Biochemist: The target is Group-specific protein from the Bacillus cereus group: MEIEALIVQPKEDVLICNLPCTLEVFEGVLGGNVSLMDLPYGYVLICKENKGKQINKVILKRNIEDTFIVVKKDGETGSVMGVKEEKDLLVDIFSKEHIVEEDFDVLVNVLC

The starting nanobody, numbered sequentially along the chain, is: EVQLVESGGGLVQAGGSLRLSCVASGITISDSLLAWYRQPPGNERDWVATIYEDFTIYADSVKGRFTVSRDNAKNTLYLQMNSLEPEDTATYYCWDGTANIWGQGTLVTVSS

A model of the two together, with the target as the first chain:
Amino acid sequence: MEIEALIVQPKEDVLICNLPCTLEVFEGVLGGNVSLMDLPYGYVLICKENKGKQINKVILKRNIEDTFIVVKKDGETGSVMGVKEEKDLLVDIFSKEHIVEEDFDVLVNVLC
Amino acid sequence: EVQLVESGGGLVQAGGSLRLSCVASGITISDSLLAWYRQPPGNERDWVATIYEDFTIYADSVKGRFTVSRDNAKNTLYLQMNSLEPEDTATYYCWDGTANIWGQGTLVTVSS
Repeated sequence: MEIEALIVQPKEDVLICNLPCTLEVFEGVLGGNVSLMDLPYGYVLICKENKGKQINKVILKRNIEDTFIVVKKDGETGSVMGVKEEKDLLVDIFSKEHIVEEDFDVLVNVLC
Repeated sequence: EVQLVESGGGLVQAGGSLRLSCVASGITISDSLLAWYRQPPGNERDWVATIYEDFTIYADSVKGRFTVSRDNAKNTLYLQMNSLEPEDTATYYCWDGTANIWGQGTLVTVSS
């Protein structure tokens, strides 16, 4: 089953892509084992488990290296799911070099 | 029978170019998540590049030198490798992440 996800590459525009929602696909896109980082409002950042060479963004006071994927997690099941109508707001958020918790507050008016 | 078959590998001098092909049979690669990996002698398999819909992602070590592309009419994935260096020596594999299948590999040897 495919989901819409953000692909955030260093020094590139943020992209929205349809991806099969499987570990193998996330590992294939990122080129290695992955780890997850929880974000505000149920979003999840998927990145390579081990260090990249290039800092991409600073998110919630953490250096995130190399390409990462942004998806949403279902609060009931914990399953990964796609982003929806708020995707353009997410693109704006992840176009910044430094992202703090307050940057996610623009989503409140859309998610309610 | 479903398979991916790589070809185009060989011996080339540093600074040279090669184009690898990966022909799929038994499946259709249009709209597939496709990638190239490589395995240097005595090492683990490393990600090289991914292509999906409108985006391509490259490992830092090959960015600017390698180009991934596909021809859906020929059901073939390509890797154009330019400015080859001895560290590019490896067996190159194609991967279809949607079907989760691997090719058998093609050896590229870059001499100084």

Structural biologist: All structures here are predicted, and the binding outcomes are computed from their interfaces rather than measured.

Biochemist: What does the binder mutation T98->N do in CDR3?

Structural biologist: The starting design has no reliable pose, so T98 has no assignable contacts. Predicted affinity is about unchanged, and the pose stays uncertain.

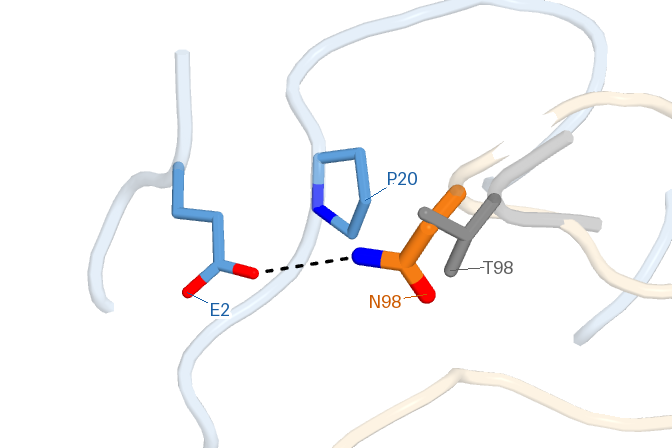
T98->N near target E2 and P20, with the old side chain gray, the new one orange and target residues blue. Each close-up shows one of several predicted models, with close polar atoms joined by dashes; the text goes by what most predictions agree on, which may be fewer bonds.

Biochemist: And Y52->W, in CDR2?

Structural biologist: Y52's partners are likewise unknown. The design is level with the baseline by the score, and the larger ring brings no dependable pose.

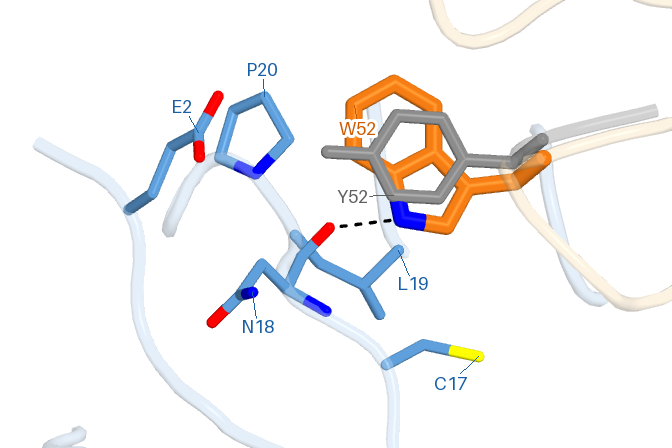
Y52->W with target E2, C17, N18, L19 and P20.

Biochemist: What about T50->F in the same loop?

Structural biologist: T50 cannot be placed against the target either. Predicted affinity falls, but with both poses uncertain, contacts cannot say why.

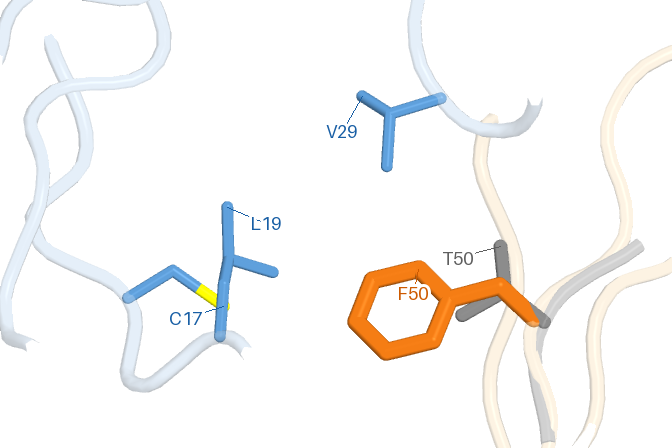
T50->F, the old binder laid onto the new pose, with target C17, L19 and V29.

Biochemist: Does E53->G matter?

Structural biologist: This removes a CDR2 charge with no established partner. Predicted binding holds steady, still without a trustworthy pose, and the starting design remains the baseline.

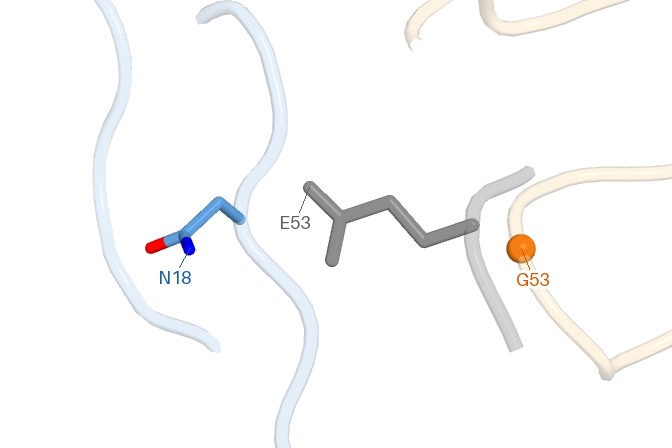
E53->G beside target N18.

Biochemist: How about I57->N?

Structural biologist: I57, also in CDR2, has no assignable contacts. Predicted affinity rises sharply, and this becomes the baseline. A credible pose appears, with N57 hydrogen bonding to the backbone of target V29. The amide probably anchors the loop through a bond that isoleucine's side chain cannot make.

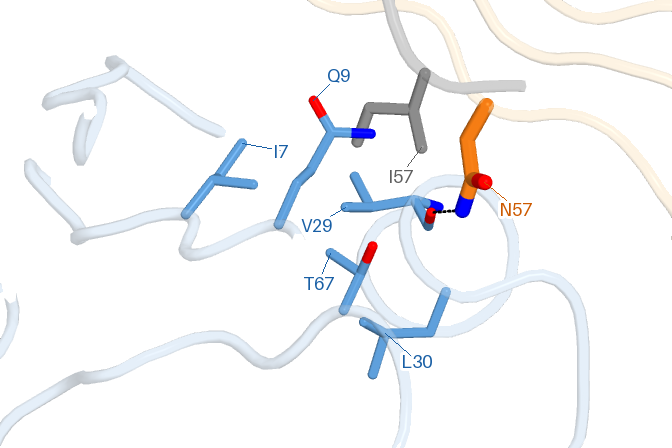
I57->N with target I7, Q9, V29, L30 and T67.

Biochemist: What happens with Y52->I on that baseline?

Structural biologist: Y52 rests against target C17 and L19 and hydrogen bonds to the N18 backbone. The design ties by the score and is not kept. I52 retains only C17, and binder T56 loses its backbone bond to target Q9. The contacts don't explain why these losses cost so little.

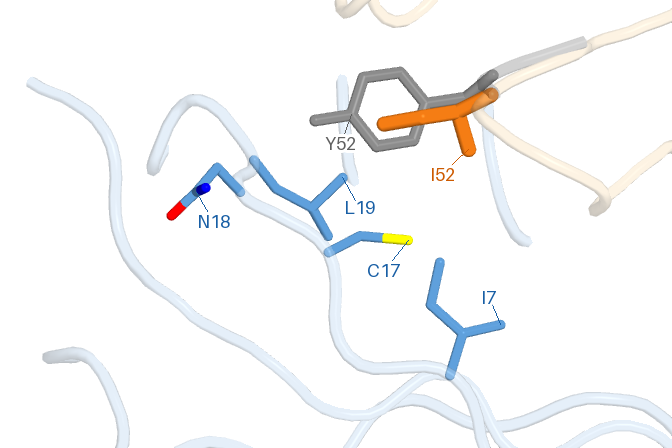
Y52->I with target I7, C17, N18 and L19.

Biochemist: And F55->L?

Structural biologist: F55, in CDR2, lies against target I7, Q9 and V29. The mutation is predicted to weaken binding greatly, and the pose becomes unreliable. Leucine is hydrophobic too, but may lack the breadth to span this patch.

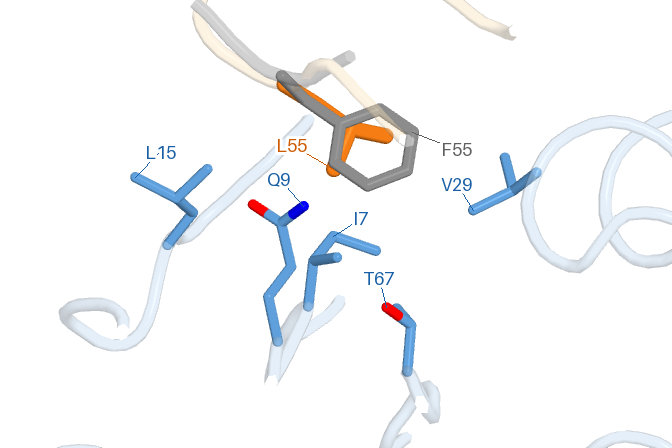
F55->L with target I7, Q9, L15, V29 and T67.

Biochemist: What does T50->H give?

Structural biologist: T50 sits against G28 in a target helix and hydrogen bonds to its backbone. By the score, the design is far inferior, with no dependable pose. Glycine allows a close approach, which probably leaves little room for a ring.

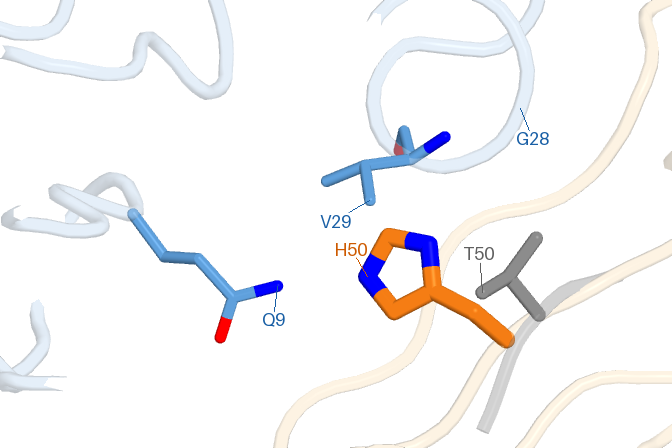
T50->H with target Q9, G28 and V29.

Biochemist: What about G97->N in CDR3?

Structural biologist: G97 only grazes target P20 and V25. Predicted affinity falls. N97 meets V25 and binder Y52 gains contact with target N18, but binder W47 loses its bond to the G28 backbone, W95 leaves V25, and T98 leaves P20. Binder D60 also nears the like-charged target D66. The added side chain seems to shift the whole fit.

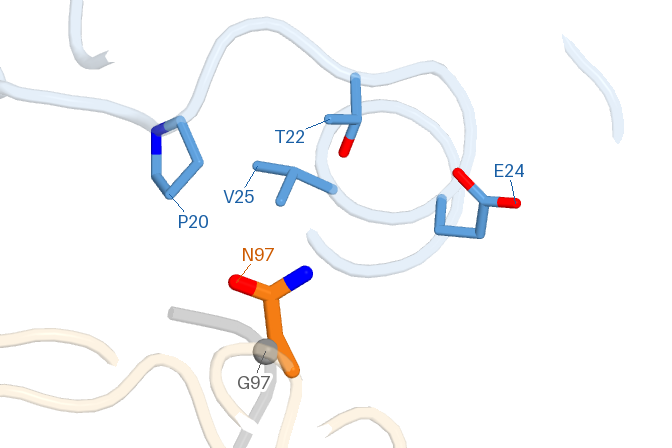
G97->N with target P20, T22, E24 and V25.

Biochemist: How does F55->A fare?

Structural biologist: It trims the ring touching target I7, Q9 and V29 to a methyl group. Predicted affinity falls steeply and no credible pose remains, presumably because alanine leaves that surface uncovered.

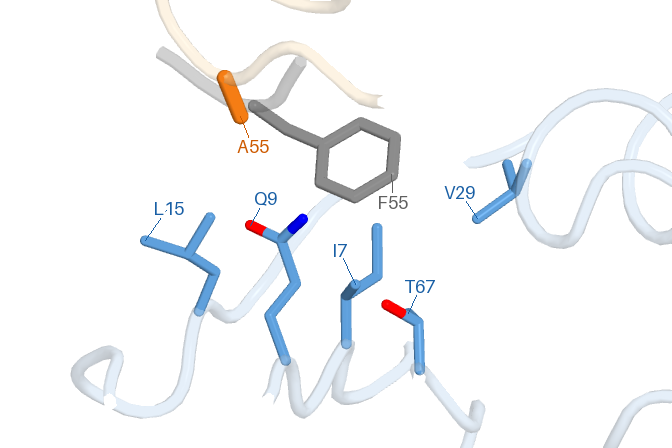
F55->A, laid onto the earlier design's pose, with target I7, Q9, L15, V29 and T67.

Biochemist: And W95->F?

Structural biologist: W95, in CDR3, leans on E24 and V25 of the target helix. This design is greatly inferior by the score, and its pose is uncertain. Phenylalanine stays aromatic, so the larger indole's reach may be what matters.

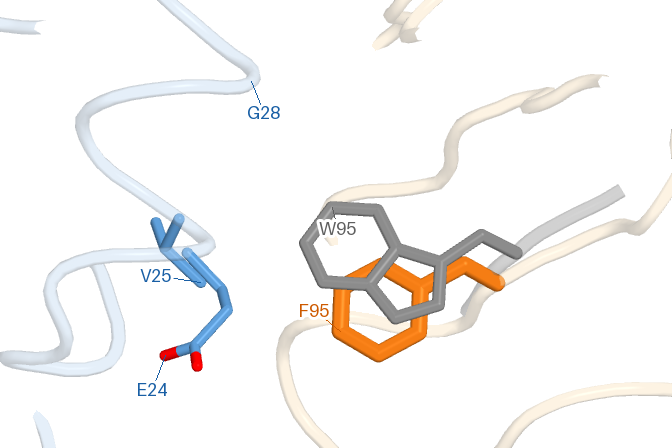
W95->F with target E24, V25 and G28.

Biochemist: What does T98->N do with N57 present?

Structural biologist: T98 now touches target P20. The mutation is predicted to strengthen binding and joins the baseline. N98 keeps P20 and adds a hydrogen bond to target E2, plausibly through its longer reach. It made no difference earlier, perhaps because that bond needs an already settled pose.

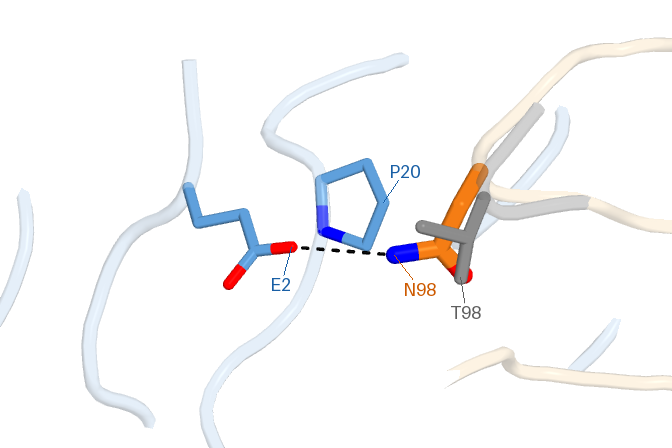
T98->N with target E2 and P20.

Biochemist: How about Y52->H?

Structural biologist: In this baseline, Y52 contacts target C17, N18 and L19 and bonds to the N18 backbone. Predicted affinity rises, so H52 is carried forward. It keeps the C17 contact and the backbone bond. The smaller ring may fit this strand more comfortably, though the contacts alone don't explain the gain.

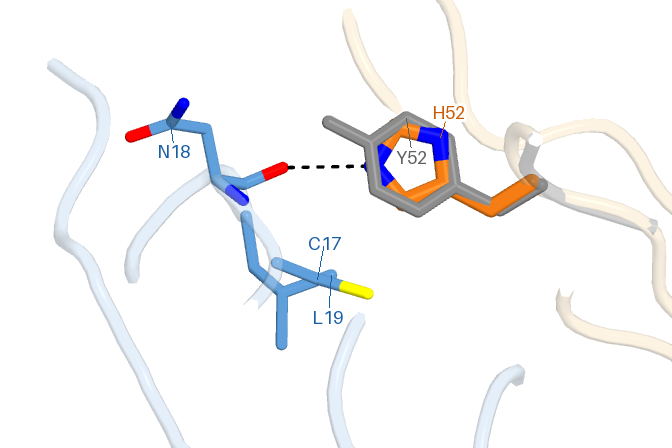
Y52->H with target C17, N18 and L19.

Biochemist: What follows from N57->I?

Structural biologist: N57 hydrogen bonds to the target's V29 backbone. Restoring isoleucine is predicted to weaken binding severely. I57 touches target V29 and T67 without that bond. Binder D54 and F55 gain target C17 and W95 gains G28, while F55 loses Q9. Extra packing apparently cannot replace the polar anchor.

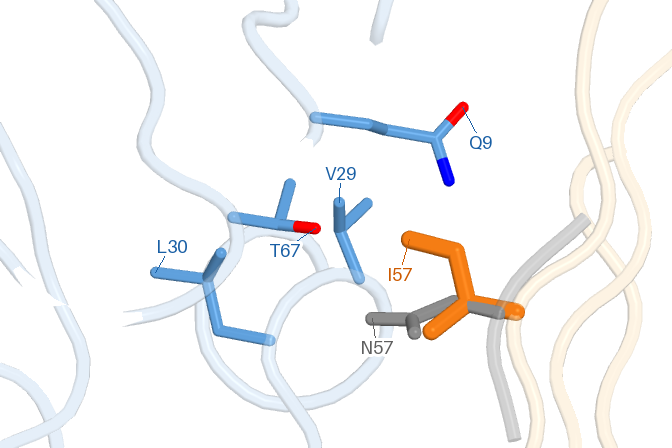
N57->I with target Q9, V29, L30 and T67.

Biochemist: And F55->M?

Structural biologist: F55 here covers target I7, Q9, L15 and V29. The design is far inferior by the score and cannot be placed reliably. Methionine has length, but its flexible chain probably substitutes poorly for a flat ring.

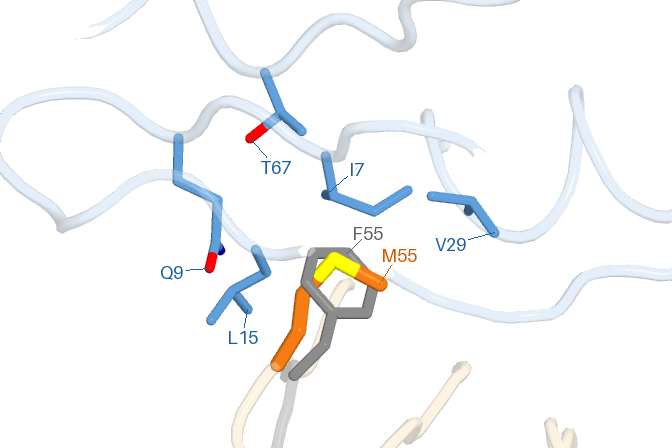
F55->M with target I7, Q9, L15, V29 and T67.

Biochemist: What about F55->V?

Structural biologist: The ring being replaced has those same partners. Predicted affinity falls a long way, again with an uncertain pose. Valine is likely too short, and together the substitutions suggest that hydrophobicity alone is insufficient here.

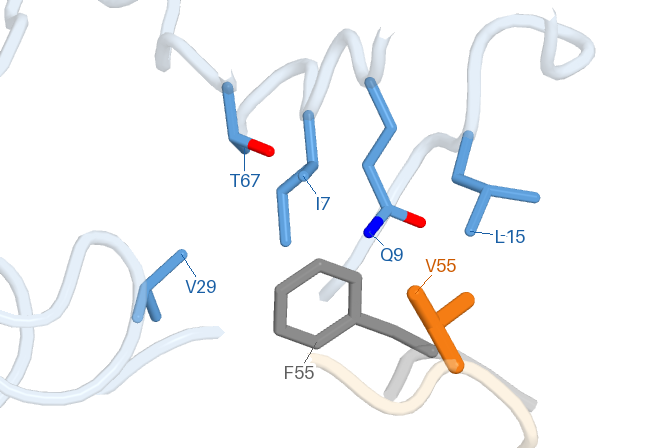
F55->V, laid onto the earlier design's pose, with target I7, Q9, L15, V29 and T67.

Biochemist: What does H52->Q change?

Structural biologist: H52 touches target C17 and bonds to the N18 backbone. Glutamine is predicted to weaken binding. It keeps the bond but loses C17, which tyrosine, isoleucine and histidine all reach, so that packing appears to count.

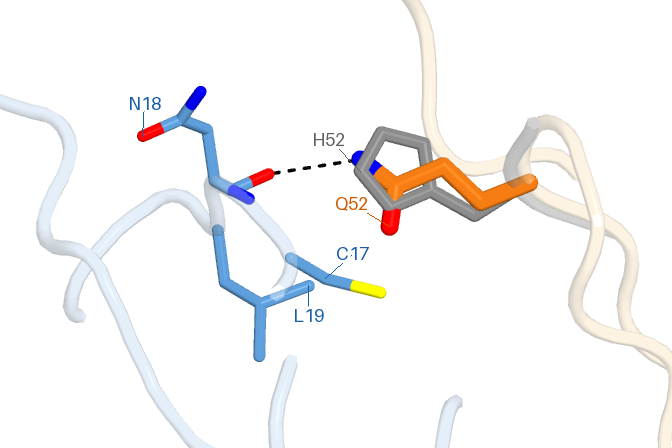
H52->Q with target C17, N18 and L19.

Biochemist: And T50->I?

Structural biologist: T50 nestles against target G28, bonding to its backbone. Predicted affinity falls sharply. I50 touches G28 and V29 but has no hydroxyl for the bond. As with phenylalanine and histidine, a larger side chain seems a poor trade for small, polar threonine.

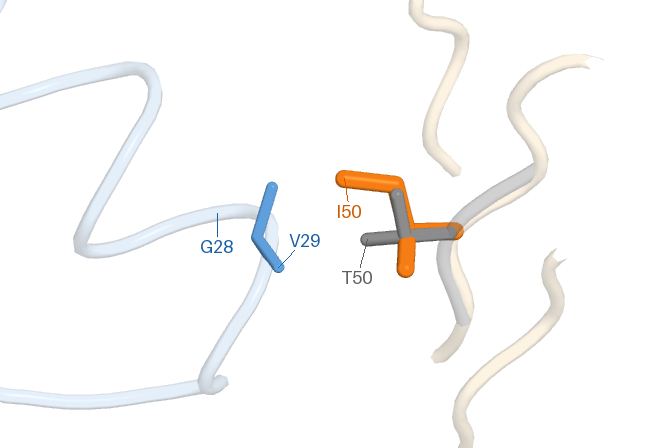
T50->I with target G28 and V29.

Biochemist: Which design is best overall?

Structural biologist: The one carrying I57->N, T98->N and Y52->H, which is far superior to the start by the score and has a confidently predicted interface: EVQLVESGGGLVQAGGSLRLSCVASGITISDSLLAWYRQPPGNERDWVATIHEDFTNYADSVKGRFTVSRDNAKNTLYLQMNSLEPEDTATYYCWDGNANIWGQGTLVTVSS

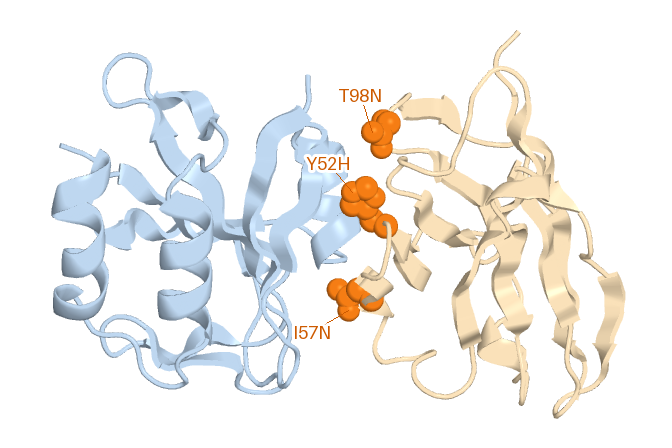
The final complex, target pale blue and binder pale orange, with side chains that differ from the start as orange spheres.

Biochemist: So what does this target want from a binder?

Structural biologist: The predictions favor polar side chains that reach its backbone: binder N57 to target V29, T50 to G28, and H52 to N18 while also touching C17. Framework W47 bonds to the G28 backbone and touches G31, and the backbone of binder T56 bonds to target Q9, though neither position is mutated here.

They also favor broad aromatic surfaces, with binder F55 across target I7, Q9, L15 and V29, and W95 against E24 and V25. Once the pose is established, an amide at binder position 98 is preferred, reaching target E2 beside P20.

They disfavor aliphatic replacements for F55, a smaller ring at 95, bulk at 50, isoleucine at 57, glutamine at 52, and asparagine in place of G97. Extra contacts are not expected to help when they cost the backbone bonds at target G28 and V29.